# Shaping a minibinder against a bacterial DUF3221 domain-containing protein

We start with a minibinder of 67 residues, folded into three helices, two of which lie against a bacterial DUF3221 domain-containing protein. Nothing here has been measured at the bench: the structures and the effects on binding are all computed.

The target: MIPVFALCLLAACSARKEATRPLTPGVEVVQCTLASNREFVGVLFRTTGPERYDPERMEAYLIDEATGEKYPVVRLQRIGRIAEFTTPGEKGVHHVMFRNREGKLKVGSYVTVVIGPGRQERVLIGE

The starting binder: QEAMKRFARLLALDLLEQQGLSPEQARSFMRRVLKFYLLANAGSKESSEKFAEEFMKEFDKELKKLQ

A model of the two together, with the target as the first chain:
């Protein structure tokens, strides 16, 4: 049995509605790196709120903080509409890849990472 | 591992045709994805490393068939 490598089903646990208080949906970026000779930016992230990460439905993009330009997430078609470049991971750790159009983002660039309702500014692109 | 081969083929097709990557770009993309997979699965390190190694081998084979 192949692990669900390209299918990312988050272990959703939004069942605790009585504790409806205020965990703000959030993204905690664990790592942000260039890949493939600056062709992509990869982001490893953790979700920090009660909301389920749903890679088929969540909009994701980077914003280059120097220019305001947006860089959309890479989405694949043949391996399933629910397949993102996310890997099932332990306890809400996920990853996505973004196309680095024209190689403009570089090591040392700052981006805002937007994934669904979650957002983290001042993310440094590393090696 | 017919399921792994089939999945690797479809992924290679998406990267080459849909995303317009060169074969080297597709390999680099997959290496980054698999590095992130390993980081996300550090609690199951031995099995994760074995899977990543096997998948990358199958992916490279399927990628070469498409060149």
């Amino acid at each position: 049995m192949i692990p669900v490598f390209a299918l990312c089903l988050l272990a959703a646990c939004s069942a605790r509605k009585e504790a409806t208080r205020p965990l703000t949906p959030g993204v905690e970026v664990v790592q942000c790196t260039l890949a493939s000779n600056r062709e992509f930016v990869g982001v490893l992230f953790r979700t920090t709120g009660p909301e389920r990460y749903d890679p088929e439905r969540m909009e994701a993009y980077l914003i280059d903080e120097a220019t305001g330009e947006k860089y959309p997430v890479v989405r694949l078609q043949r391996i399933g509409r629910i397949a993102e470049f996310t890997t099932p991971g332990e306890k809400g750790v996920h990853h996505v890849m973004f196309r680095n159009r024209e190689g403009k983002l570089k090591v040392g660039s700052y981006v805002t990472v937007v994934i669904g309702p979650g957002r983290q500014e001042r993310v440094l692109i590393g090696e | 591992q017919e399921a792994m081969k089939r999945f690797a083929r479809l992924l290679a097709l998406d990267l080459l045709e849909q995303q317009g990557l060169s074969p080297e770009q597709a390999r680099s993309f997959m290496r980054r994805v698999l590095k992130f997979y390993l980081l996300a699965n550090a609690g199951s390190k031995e099995s994760s490393e074995k899977f990543a190694e096997e998948f990358m081998k199958e992916f490279d084979k399927e990628l070469k068939k498409l060149q």

The binder's first helix follows the target loop from Arg75 to Ile79, with binder Asp14 and Gln18 hydrogen bonding to its backbone. The second helix crosses the target's strands, setting Phe29, Val33 and Phe36 against a surface that includes target Phe40, Leu44, His95 and Met97. In each round we compare one mutation with the best design so far, which we call the reference.

## Round 1: F36W

Versus the reference, F36W is predicted to bind worse. On the binder's second helix, Phe36 rests against target Gln31, Gly42, Val43, Leu44 and His95. Tryptophan keeps only Leu44 and His95, which suggests that its larger ring cannot settle as closely onto the strands. We keep phenylalanine.

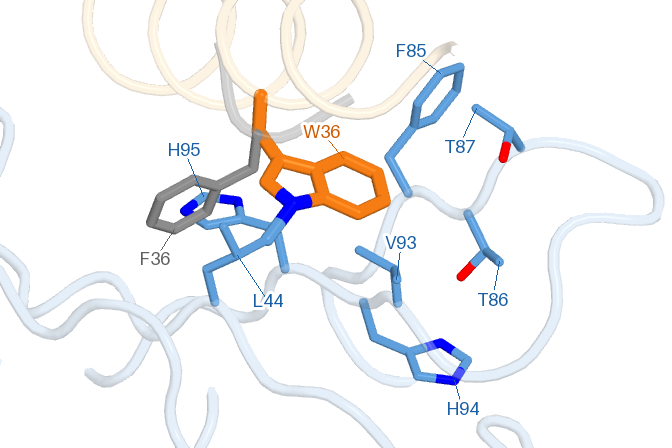
F36W, with the old side chain in gray, the new one in orange, and target residues including Leu44 and His95 in blue. In every panel, a dashed line is a polar contact in that particular model; some don't hold up in repeat predictions, and the text doesn't count them.

## Round 2: F29L

At a glance, F29L seems to hurt predicted binding. Leucine still reaches target Phe40 and Met97 from the second helix, but nearby binder Arg32 loses Met97. A broad aromatic ring probably fills this space better, and Phe29 stays.

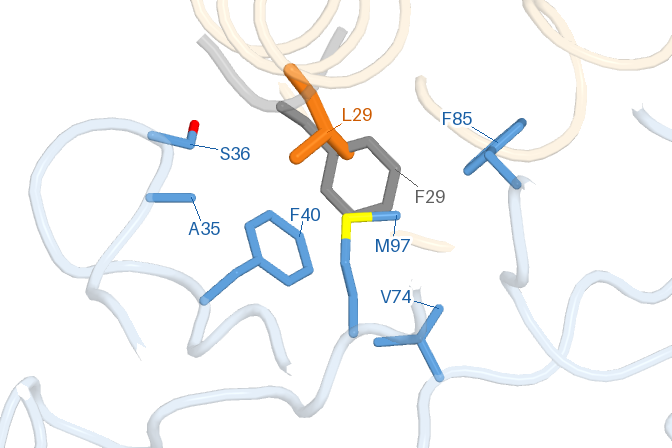
F29L beside target Phe40 and Met97.

## Round 3: L11Y

With L11Y, the modelled interface is likely better than the reference's. Leu11, on the binder's first helix, touches only target Ile79. Tyrosine adds target Leu76 and Phe85 and hydrogen bonds to the backbone of Glu84, while binder Tyr37 and Phe51 also meet Phe85. The longer side chain apparently ties neighboring hydrophobic patches together. We carry L11Y forward.

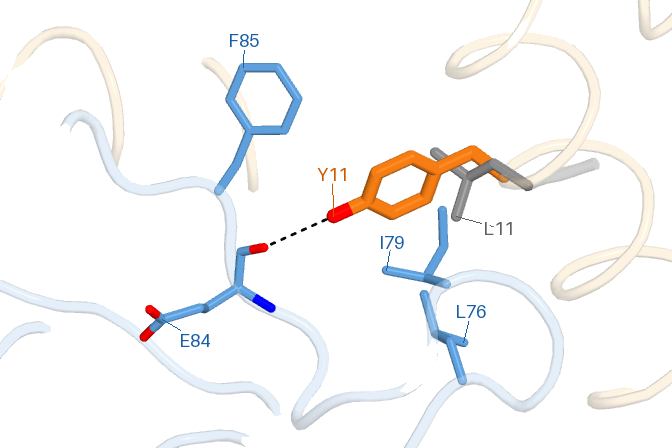
L11Y among target Leu76, Ile79, Glu84 and Phe85.

## Round 4: F7M

In the prediction, F7M appears to be neutral. Binder Phe7, early in the first helix, leans on target Ile79 and Phe85, whereas methionine only grazes Ile79. Those ring contacts seem dispensable, but with nothing gained, Phe7 stays.

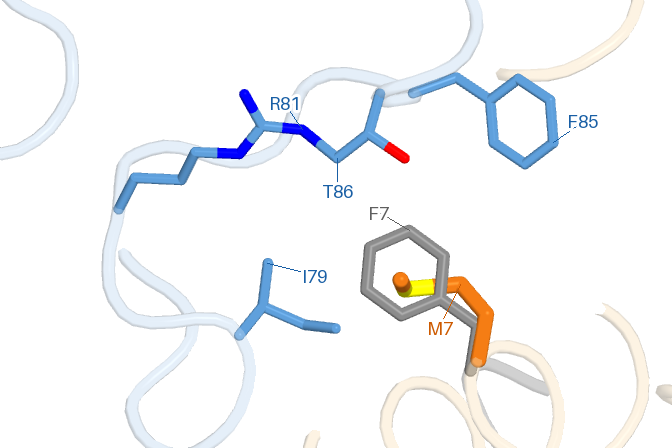
F7M near target Ile79 and Phe85.

## Round 5: D14W

With D14W, the binder is predicted to underperform the reference by a wide margin. Binder Asp14 hydrogen bonds to the backbone of target Gln77, Arg78 and Ile79 and forms a salt bridge with Arg78. Bulky, uncharged tryptophan presumably cannot reproduce that grip, although the variant has no reliable placement for us to inspect. We keep aspartate.

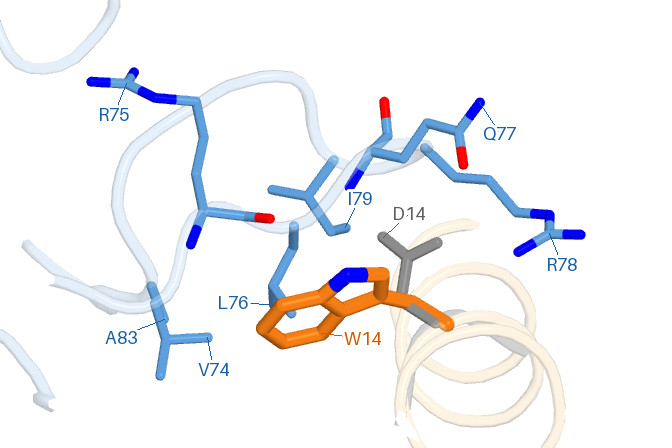
D14W overlaid on the earlier design's pose, beside target Gln77, Arg78 and Ile79.

## Round 6: F55E

Against the reference, F55E is expected to bind far worse. Phe55, on the binder's third helix, contacts target Phe85; with glutamate, it is uncertain how the binder sits at all. A charge may be costly in this nonpolar spot, or may disturb the binder's own helical packing. Phe55 remains.

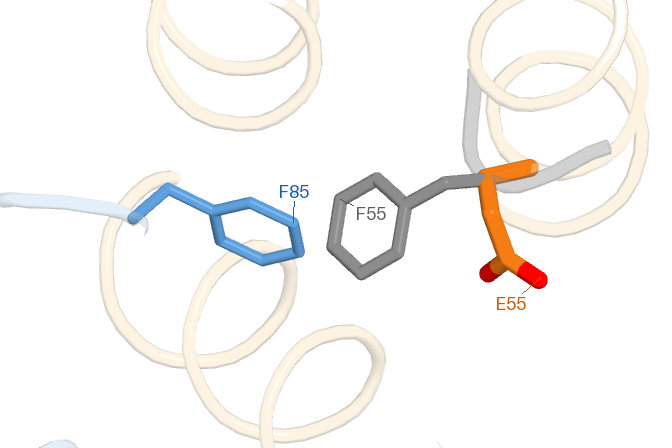
F55E superimposed on the earlier design's pose, next to target Phe85.

## Round 7: L21Y

On a quick look, L21Y seems to hurt computed binding badly. Leu21, in the loop between the binder's first two helices, sits against target Phe40. Tyrosine merely brushes Phe40 and Arg99, and binder Ser28 and Phe29 lose their contacts with target Ser36. The ring may be too large for this corner, so leucine stays.

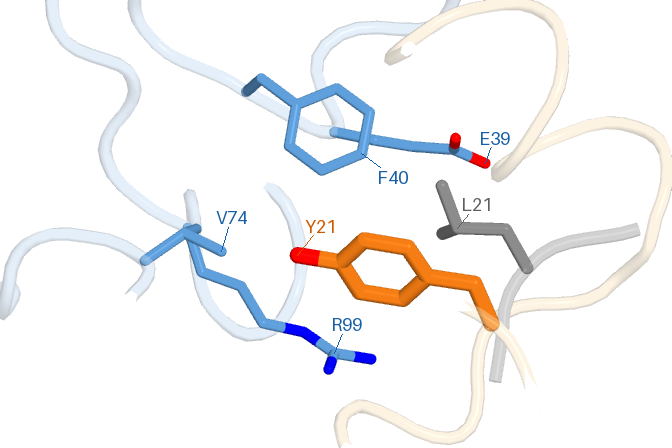
L21Y near target Phe40 and Arg99.

## Round 8: Q18F

The predicted interface for Q18F is likely far worse than the reference's. Binder Gln18, on the first helix, hydrogen bonds to the backbone of target Arg75 and Gln77. Phenylalanine touches Gln77 and Arg78 but cannot make those bonds, and binder Asp14 loses both its salt bridge and its bond to target Ile79. This exposed backbone seems to need polar partners. We keep glutamine.

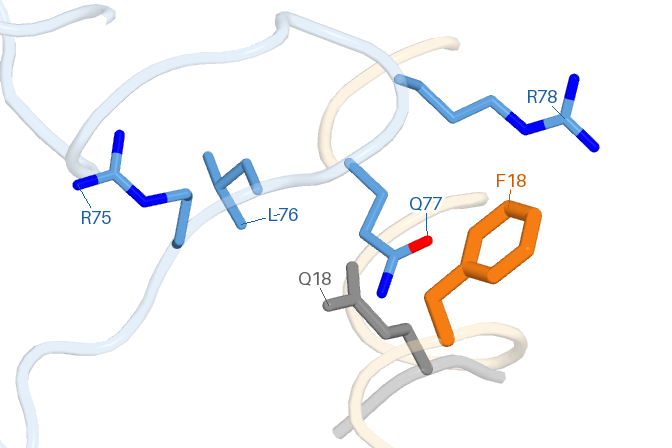
Q18F along target Arg75, Leu76, Gln77 and Arg78.

## Round 9: L21I

By the calculation, L21I appears to compromise binding. Isoleucine preserves the binder loop's contact with target Phe40, but farther away binder Phe36 loses target Gly42 and Val43, even as binder Arg32 gains hydrogen bonds. Branching nearer the backbone may shift the second helix. Leu21 stays again.

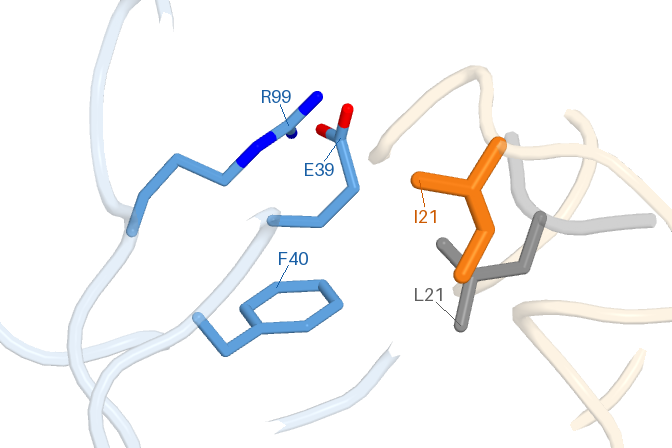
L21I beside target Glu39, Phe40 and Arg99.

## Round 10: R32L

Carrying R32L, the binder far outperforms the reference in predicted binding. Arg32, on the binder's second helix, lies against target Ala35 and Met97; leucine keeps both and also packs against Thr33. A compact, uncharged side chain plausibly suits this largely nonpolar patch. Elsewhere, binder Leu15 reaches target Leu76, and binder Gln19 bonds to the backbone of target Arg75. R32L joins L11Y in the reference.

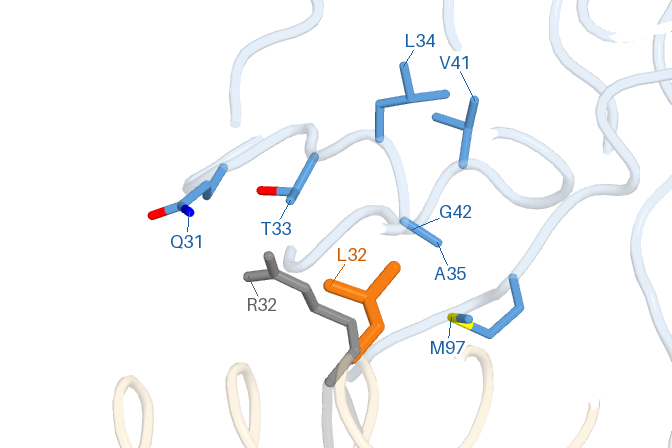
R32L against target Thr33, Ala35 and Met97.

## Round 11: F29Y

Compared with this new reference, F29Y is predicted to bind about equally well. Either ring contacts target Phe40, Val74, Leu76 and Met97. The added hydroxyl seems tolerated but finds no hydrogen bond to the target, and we stay with phenylalanine.

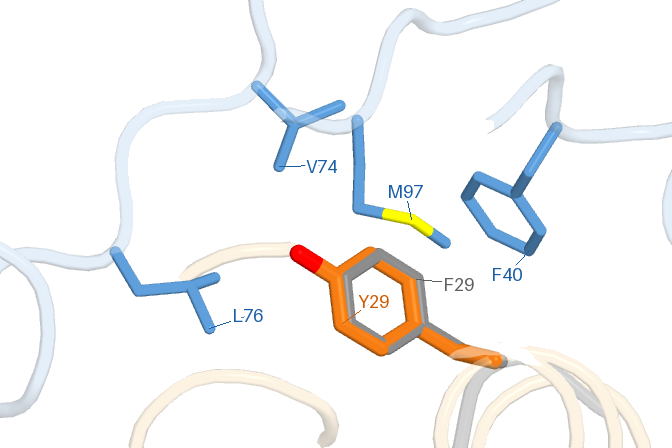
F29Y near target Phe40, Val74, Leu76 and Met97, with the old binder laid onto the new pose.

## Round 12: A3M

At first sight, A3M seems neutral for modelled binding. Near the start of the binder's first helix, neither residue holds a lasting contact with the target. Notice that binder Tyr11, Phe51 and Phe55 all lose touch with target Phe85 at no evident cost. Ala3 stays.

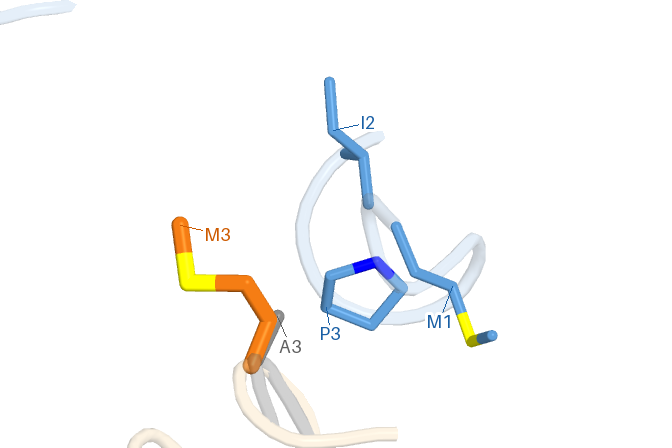
A3M with target Met1, Ile2 and Pro3, the old binder overlaid on the new pose.

## Round 13: A40G

For A40G, the computed interface is likely worse than the reference's. Binder Ala40 only skims target Gly89, Glu90 and Val93, and glycine is just as loosely placed by Leu44 and Val93. These contacts explain little; glycine's flexibility may instead destabilize the second helix. We keep alanine.

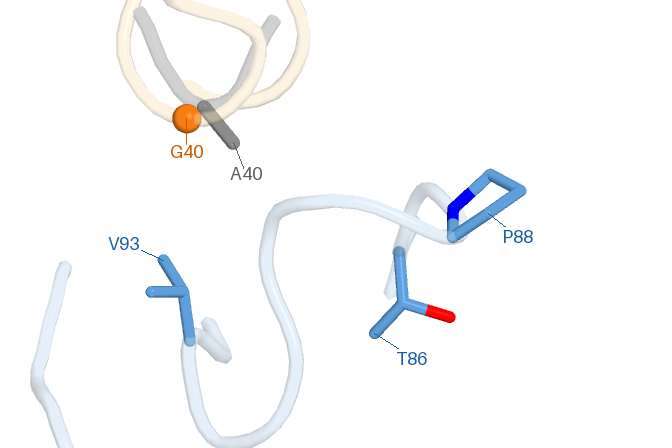
A40G near target Thr86, Pro88 and Val93.

## Round 14: F29L

According to the model, F29L appears to compromise binding in the current reference too. Binder Phe29 now spans target Phe40, Val74, Leu76 and Met97, while leucine reaches only Phe40 and Met97. That supports the idea that the ring's reach matters, and Phe29 stays.

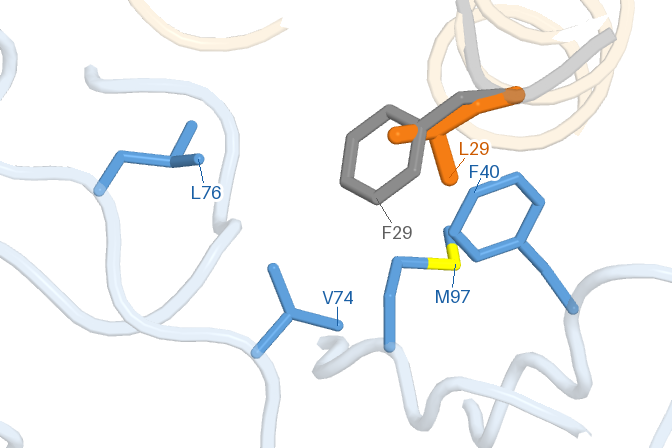
F29L among target Phe40, Val74, Leu76 and Met97.

## Round 15: F29H

With F29H, the binder is expected to underperform the reference. Like leucine, histidine holds target Phe40 and Met97 but gives up Val74 and Leu76. Aromatic character alone seems insufficient when the ring is smaller and more polar. The reference is unchanged.

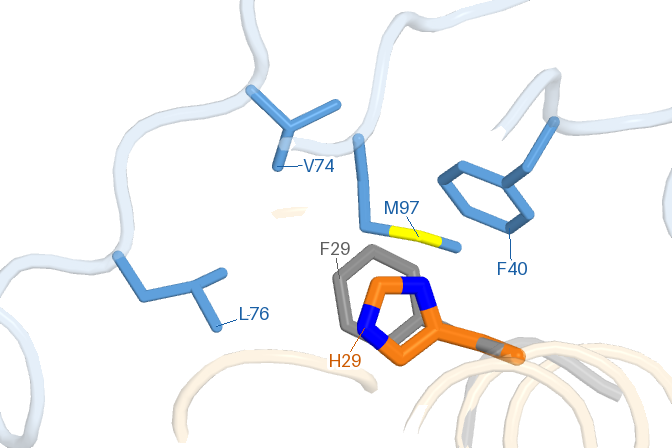
F29H beside target Phe40, Val74, Leu76 and Met97.

## Round 16: L32M

Versus the reference, L32M is predicted to bind worse. Both side chains touch target Thr33, Ala35 and Met97, so the immediate partners do not explain it. Methionine's flexibility may carry a cost, and binder Lys35 loses its hydrogen bond to the backbone of target Glu127. Leu32 remains.

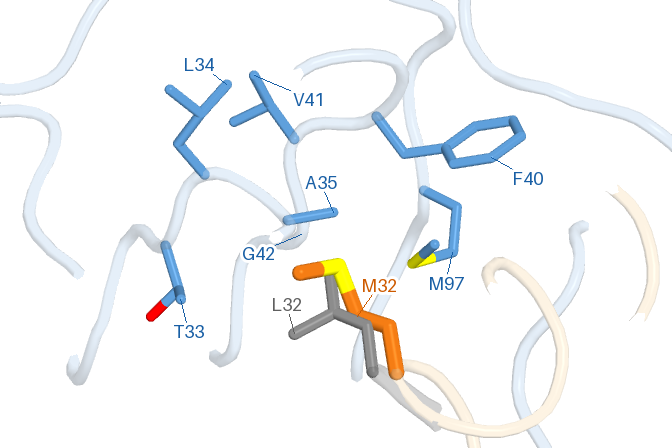
L32M against target Thr33, Ala35 and Met97.

## Round 17: V33N

On a quick reading, V33N seems to hurt predicted binding. Val33, on the binder's second helix, nestles against target His95 and Met97. Asparagine hydrogen bonds to His95 and touches target Phe85, but loses Met97. The new bond probably does not repay the cost of taking an amide out of water. We keep valine.

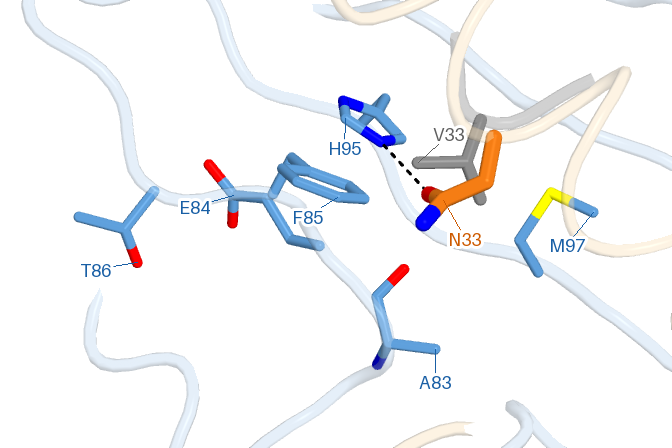
V33N near target Phe85, His95 and Met97.

## What this target wants from a binder

The best design combines L11Y and R32L. It is predicted to bind far better than the start, with a confidently modelled interface.

Its sequence: QEAMKRFARLYALDLLEQQGLSPEQARSFMRLVLKFYLLANAGSKESSEKFAEEFMKEFDKELKKLQ

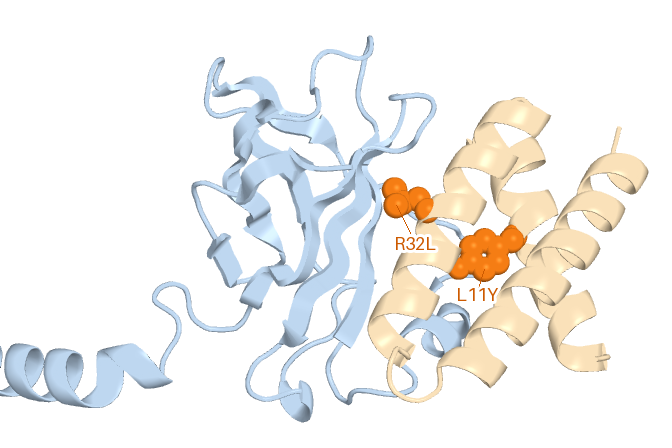
The final complex, with the target in pale blue, the binder in pale orange, and the L11Y and R32L side chains as orange spheres.

Along the target loop from Arg75 to Ile79, the predictions favor polar side chains that bond to the backbone: binder Gln18, and binder Asp14, which also pairs with the charge of target Arg78. Beside them, tyrosine is preferred to leucine at binder position 11, where it reaches more of the hydrophobic surface.

Across the target's strands, they favor nonpolar side chains of a particular size and shape. On the binder, that means leucine at 21 and 32, phenylalanine or tyrosine at 29, valine at 33 and phenylalanine at 36. Positions 3 and 7 look more forgiving, since each accepts methionine.

The predictions argue against aromatic rings at binder positions 14 and 18, extra bulk at 21 or 36, and smaller side chains at 29. They also disfavor asparagine at 33, glycine at 40 and glutamate at 55. Even isoleucine at 21 and methionine at 32 fall short, so a hydrophobic side chain here apparently also has to fit the shape of its patch.